# Mutating a nanobody against a bacterial recombinase family protein

The starting design is a 121-residue nanobody that lies across a largely helical surface of its target, a bacterial recombinase family protein.

Target: MTRDQMKRVLGYVRVSTTEQGDSGAGLEAQRRAIQQRAAERGWQIVAIRQDIGSGRTLNGRHALKQALSELKAHGADGLVVAKLDRLSRSIHDFSGLLEMSRKQGWALVALDFDLDTSTPAGELVANVMASVAQWERRIIGQRTKEGLAVKRAQGVRLGRPRTVPPELEHRIIQRRRAGSSFAAIAAELTTDGIPTPMGGSAWSWATVQRVVRRHLSETVRRR

Starting nanobody: QVQLVESGGGLVQPGGSLRLSCAASGITSGFFITGWYRQAPGKQRELVARSFGGILTNYADSVKGRFTISRDNDKSTVYLQMNSLKPEDTAVYYCNIMWTLSDGSGVGNSWGQGTQVTVSS

Predicted starting complex, target first:
Amino acid sequence: MTRDQMKRVLGYVRVSTTEQGDSGAGLEAQRRAIQQRAAERGWQIVAIRQDIGSGRTLNGRHALKQALSELKAHGADGLVVAKLDRLSRSIHDFSGLLEMSRKQGWALVALDFDLDTSTPAGELVANVMASVAQWERRIIGQRTKEGLAVKRAQGVRLGRPRTVPPELEHRIIQRRRAGSSFAAIAAELTTDGIPTPMGGSAWSWATVQRVVRRHLSETVRRR
Amino acid sequence: QVQLVESGGGLVQPGGSLRLSCAASGITSGFFITGWYRQAPGKQRELVARSFGGILTNYADSVKGRFTISRDNDKSTVYLQMNSLKPEDTAVYYCNIMWTLSDGSGVGNSWGQGTQVTVSS
């Protein structure tokens, strides 16, 4: 999903049973926030779906299930919520929704967190969230902050400060050929703690793009 | 130039409490994932607590109900309140923060140096 392709959205609003006495005001605030963002971005609101309930499980969220089914069927390009906690109560549950949205090809927008996965910045955040469980596995026993510093030092000796180590370049190219976006690759490298060519701790999608473009230029020249 | 400084570790008796602090500097756009991890001698590093924007939190089952992750109003310090401490909580505790570049072009991942927590009678 690219930023320029997101034109039609579903909204989702929810109040708990505790909030039900004030549900009109709270629901209207959520609706206005969704409508305002849609107007700012030029999105068409297909519908705003609503649930009333505790929200502890999806079984009690009929309207959310309906919205997710519509998104899977390509009835809209994205889901917009005013508050992140209307969708999920845990990082693991939310990262599951992010992975679903990527796999099914729709954007997720949470206004209170300023998250929009149709943008490059939002895609980076989503990729970090999707990597959380894998990152925890890589930390166990092998992915400490110390292990990468040794590999970076070895690569710096070979390529001088401005070149990417051949092993890292190969990894980036393989991930790109497998269909990963520049943002997804940058998120993986950052989550893994791999320093940038200049020794920093933050990868940008532009830095990944530059590595890929340089590789392709060198491949053409050798032919 | 992101730096994380942990403090608040030490020796405590079983049933006692400690509050760990992680002061972050060099981040101008708030951090969006904060976490505490621990590593006991001879064991692998494990997640203790994680917070996404102060909105969503997760805890390891072994600490749920006893530990609380939080942050100050200035959003520069992350805390781990540890209550009802047990000998199996003995470990080096590490702060981890993920943050966005101000222009949205990248994501950073920073770790603290670790602070020792020892629970013994």

Numbering runs sequentially along each chain, without an antibody scheme. In the binder's CDR2, F52, I55 and L56 cover a hydrophobic patch around target L84, I91 and F113, while R50 forms a salt bridge with target E136. Framework Y37 rests on target W135, and CDR3 makes backbone hydrogen bonds with target W203 and W205. Every structure and effect here is a computed prediction, unconfirmed by experiment. Each mutant is made from the best design so far, the incumbent, and compared with it.

1. Is F32M better, worse or the same as the incumbent for binding? About the same, by prediction, so it is not kept. In CDR1, F32 has no consistent contact, whereas methionine reaches target V125 and V128, and binder F52 also meets V125. Added contacts need not bring an advantage.

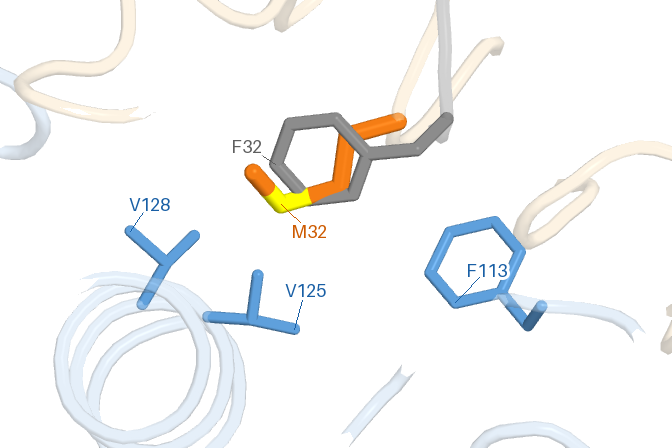
F32M beside target F113, V125 and V128, with the old side chain gray, the new one orange and target residues blue. Dashes in these pictures mark polar contacts in a single prediction; some don't hold up in repeat predictions, and the text doesn't count them.

2. Suppose N109W is introduced: what happens to binding? It is predicted to weaken. N109 in CDR3 hydrogen-bonds to the backbone of target T190 and T191. Tryptophan may be too bulky to stand in for the small amide, though the mutant has no reliable pose to show this.

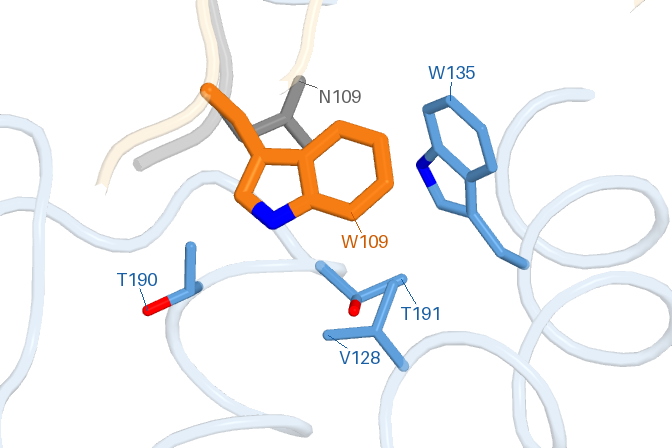
N109W overlaid on the incumbent's pose, with target V128, W135, T190 and T191.

3. What happens to affinity with N58L? Predicted affinity falls sharply. N58 in CDR2 hydrogen-bonds to target H92, and the mutant cannot be placed with confidence. Leucine is similar in size but nonpolar, which suggests that polarity matters here.

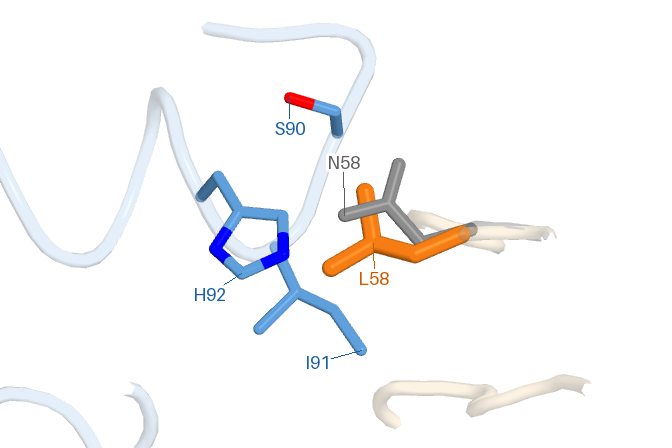
N58L overlaid on the incumbent's pose, with target S90, I91 and H92.

4. Would N109A strengthen the grip? No, the modelled grip weakens. A methyl side chain cannot hydrogen-bond to target T190 and T191, and the pose is uncertain. Since a small replacement also loses, bulk alone seems not to explain this position.

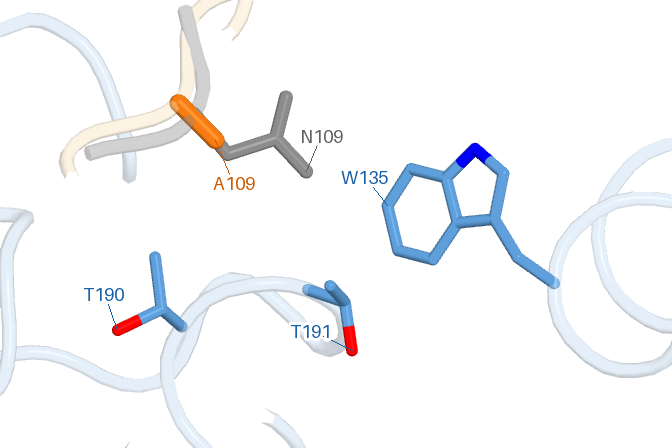
N109A with target W135, T190 and T191.

5. Does G106I make a weaker binder? Yes, a far weaker one is predicted. G106 in CDR3 only grazes target L124, W203 and S204, but it sits between the binder residues that pair with the target's backbone. The mutant has no dependable pose; a branched side chain may crowd or distort that pairing.

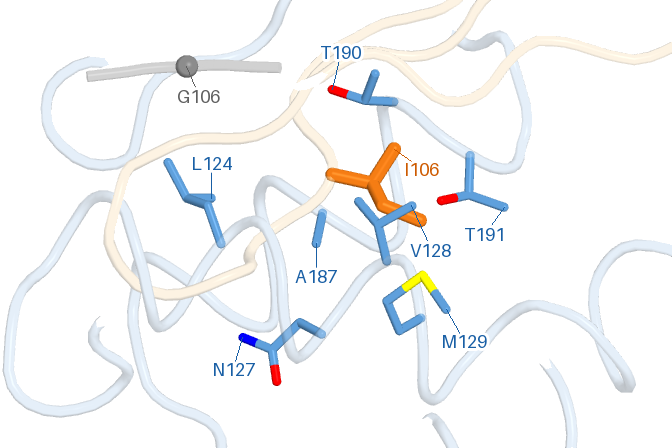
G106I overlaid on the incumbent's pose, near target L124, V128, A187 and T190.

6. Is N109G better, worse or the same as the incumbent? Much worse, by prediction, and its placement is unresolved. Glycine removes the amide that reaches target T190 and T191 and may also loosen the loop. The starting design remains the incumbent.

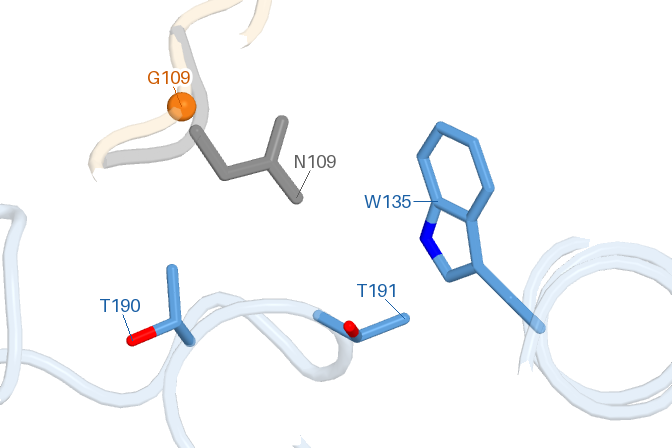
N109G overlaid on the incumbent's pose, with target W135, T190 and T191.

7. Suppose I33L is introduced: how does binding respond? It is predicted to improve, and this mutant becomes the incumbent. Both isomers at this CDR1 position lean on target M129. Binder F52 gains target V125 and binder W99 gains target A202, while R50 and V107 lose target V132 and V128, respectively. Different branching may let the interface settle better, but the contacts give no clear cause.

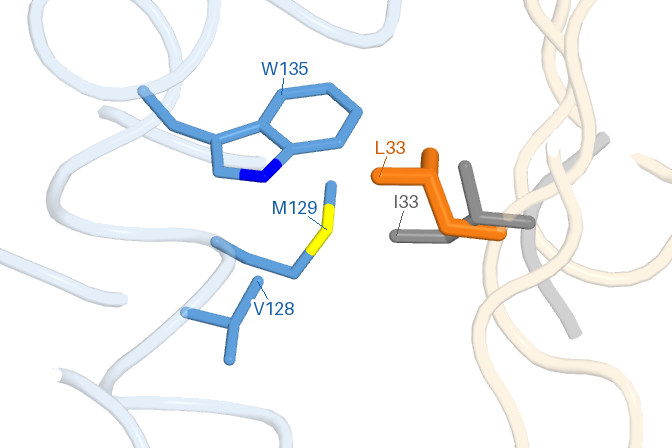
I33L with target V128, M129 and W135.

8. What does N58D do to affinity? Computed affinity rises, and the mutation is carried forward. In the current incumbent, N58 merely brushes target I91. Aspartate packs against that residue and hydrogen-bonds to its backbone, while binder I55 gains target D112. Given the result with leucine, a short hydrogen-bond acceptor appears to suit this spot.

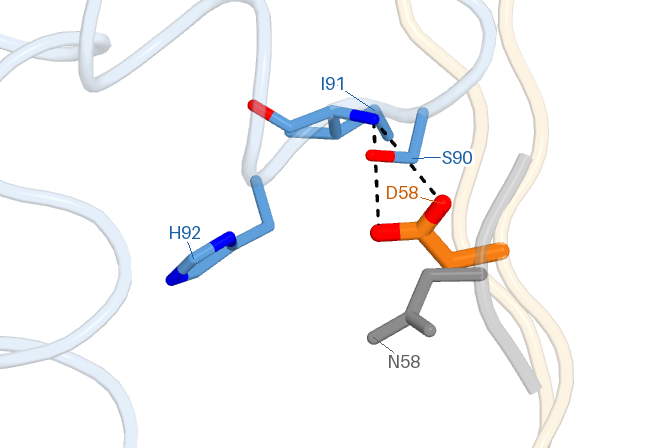
N58D with target S90, I91 and H92.

9. Would G53L tighten the hold on the target? No, the predicted hold weakens. G53 in CDR2 scarcely reaches target F113. Leucine does pack there, but binder F32 and F52 lose their contacts with F113, and binder I55 loses target D112. The new side chain seems to displace useful neighbors.

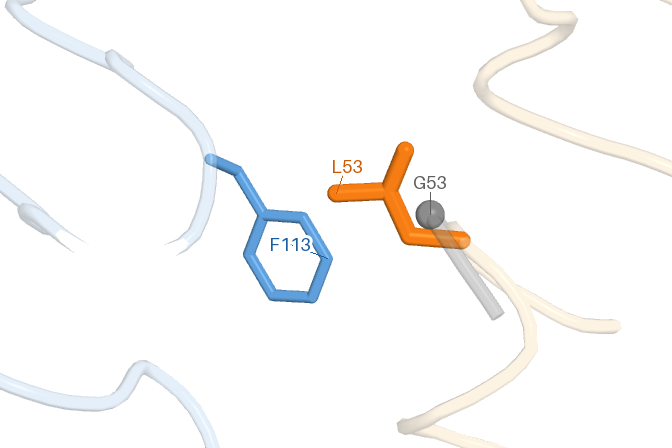
G53L with target F113.

10. Is the L33Q mutant a weaker binder? Yes, it is predicted to be weaker. Leucine sits against target M129, whereas glutamine only skims target I91, M129 and W135. Binder N96 and M98 also lose target W135 and T191, respectively. A polar amide is probably a poor match for these nonpolar surroundings.

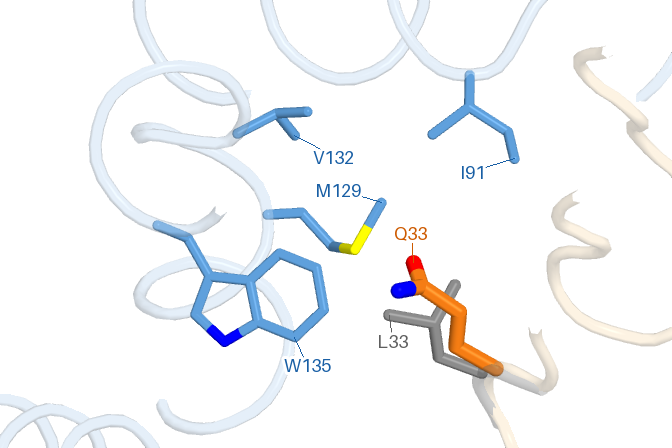
L33Q with target I91, M129, V132 and W135.

11. How does L56R compare with the incumbent? It is predicted to bind far worse. L56 in CDR2 nestles among target L84, D85, S88, S90, I91 and F94, while the mutant yields no trustworthy pose. Despite the nearby acidic residue, this partly hydrophobic site probably cannot accommodate a long, charged side chain.

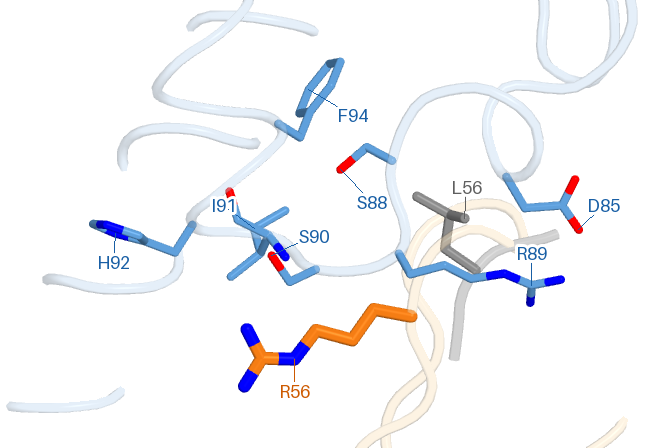
L56R near target D85, S88, R89, I91 and F94.

12. Suppose the binder carries M98F: what happens to binding? It is expected to improve, making this mutant the incumbent. In CDR3, phenylalanine keeps methionine's contacts with target V128, W135 and T191, and its rigid ring may fill that space better. Binder S105 gains packing against target W205. Binder N109 loses its hold on target T190 and T191, so those hydrogen bonds appear dispensable in this setting.

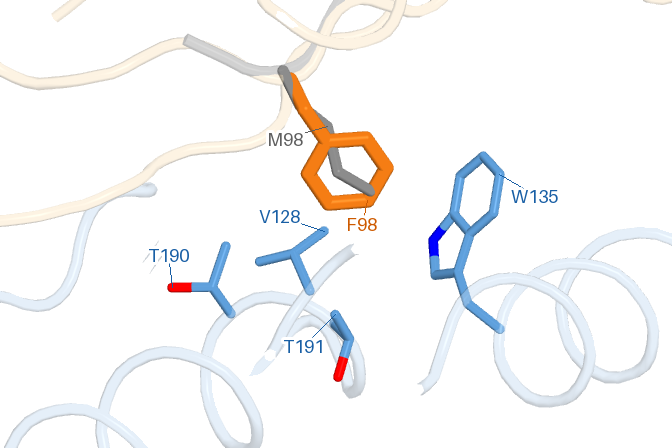
M98F with target V128, W135, T190 and T191.

13. What happens to affinity with L56T? Modelled affinity falls. Threonine retains target S90 and I91 and adds R89, but gives up L84, D85, S88 and F94. It is probably too short and polar to fill leucine's place.

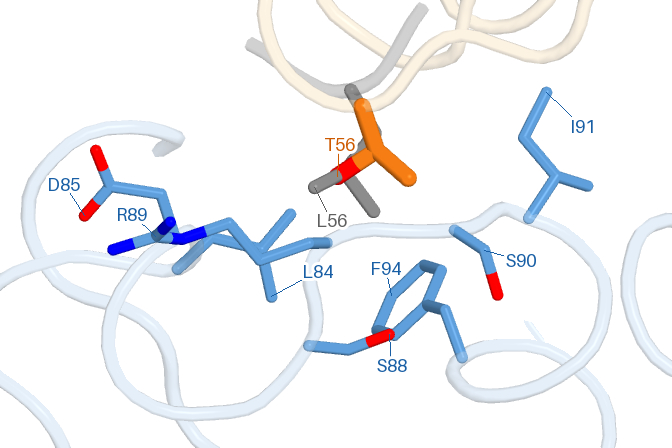
L56T near target L84, R89, S90, I91 and F94.

14. Would F98V strengthen the grip? No, the predicted grip is much weaker. Valine keeps target W135 but misses V128 and T191. Binder L33 picks up target W135, yet binder Y37 loses its hydrogen bond and packing with target E136. Since methionine and phenylalanine both span this site, reach seems important.

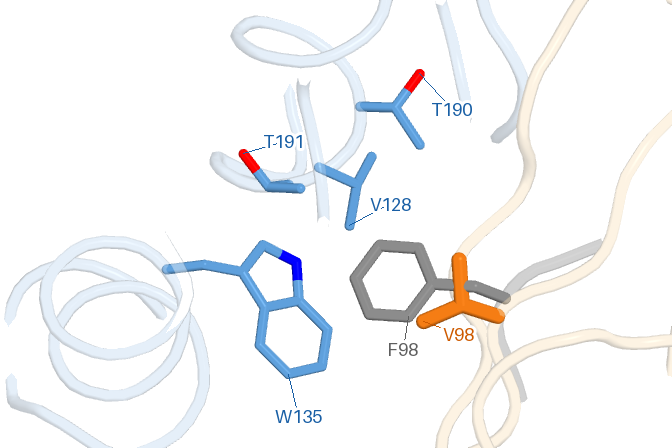
F98V with target V128, W135, T190 and T191.

15. Does F52W weaken the binder? Yes, by prediction. In CDR2, F52 contacts target L84, I91, F94, F113, V125 and M129. Tryptophan trades target V125 for L115, and binder L56 loses target S88. The larger ring may disturb an already snug fit, although the contacts change little.

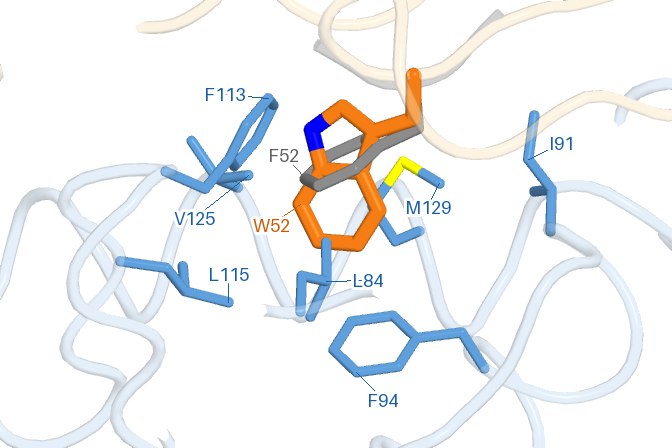
F52W near target I91, F94, F113, L115 and V125.

16. Is G104T better, worse or the same for binding? About the same in the prediction, so glycine stays. G104 in CDR3 lightly brushes target A121, L124 and W205, and threonine brushes only the first two. The position appears peripheral.

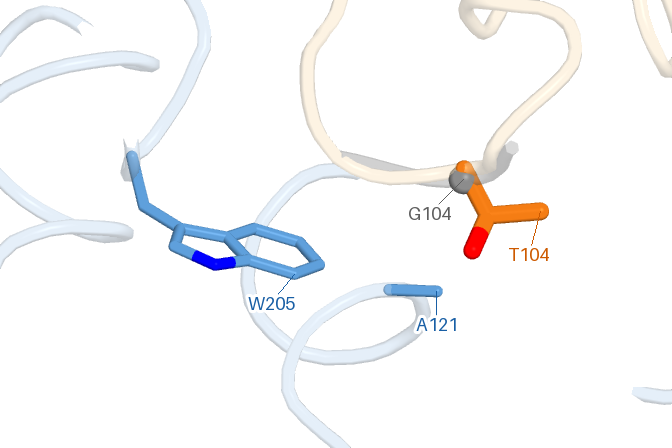
G104T with target A121 and W205.

17. Suppose L56K is introduced: what becomes of binding? It is predicted to weaken greatly. Of leucine's partners, lysine keeps only target S90 and I91. New contacts from binder L33, Q44 and I55 to target V132, G141 and L84, respectively, do not compensate. As with arginine, a long, positively charged side chain seems ill suited here.

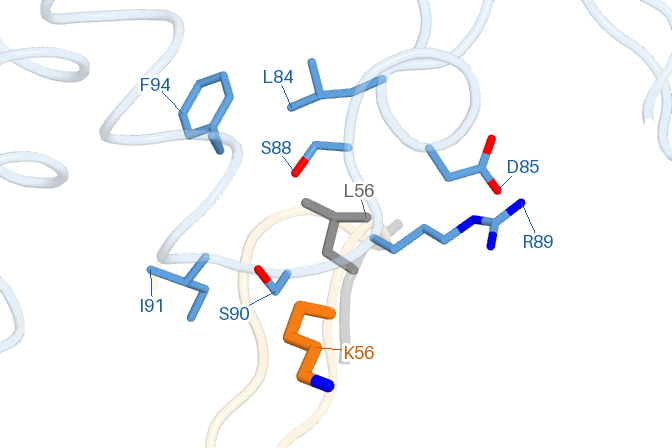
L56K near target L84, D85, S90, I91 and F94.

The best design overall is I33L+N58D+M98F. It has a confidently modelled interface and is predicted to bind far better than the starting nanobody.

Final nanobody: QVQLVESGGGLVQPGGSLRLSCAASGITSGFFLTGWYRQAPGKQRELVARSFGGILTDYADSVKGRFTISRDNDKSTVYLQMNSLKPEDTAVYYCNIFWTLSDGSGVGNSWGQGTQVTVSS

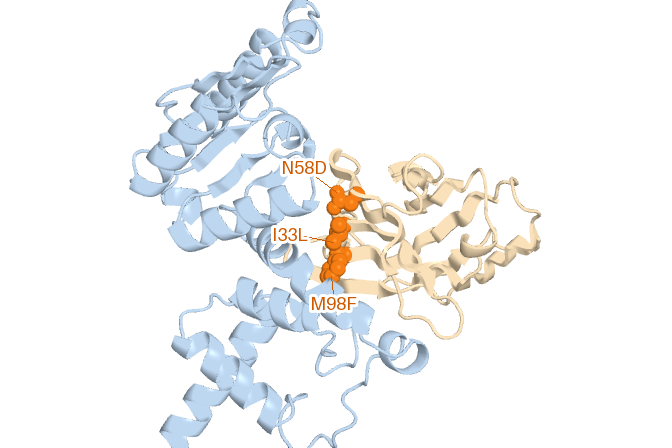
The final complex, with the target pale blue, the binder pale orange and the side chains of I33L+N58D+M98F as orange spheres.

For this target, the predictions favor closely fitted hydrophobic side chains in two areas. Binder F52 and L56 cover the patch around target L84, I91 and F94, with binder F32 and L33 alongside on target M129. An aromatic ring at binder position 98 spans target V128, W135 and T191.

Around that core, they favor aspartate at binder position 58, beside target I91, although its backbone hydrogen bond is absent from the final model. That model also has binder Y37 and R50 making polar contacts with target E136, and binder S105 and V107 pairing with the backbone of target W205 and W203.

Within the binder, the predictions argue against positive charge or a short polar residue at 56, glutamine at 33, leucine at 58, a small side chain at 98, and added bulk at 52, 53 or 106. They also favor keeping N109, though its replacements are tested only in the starting design.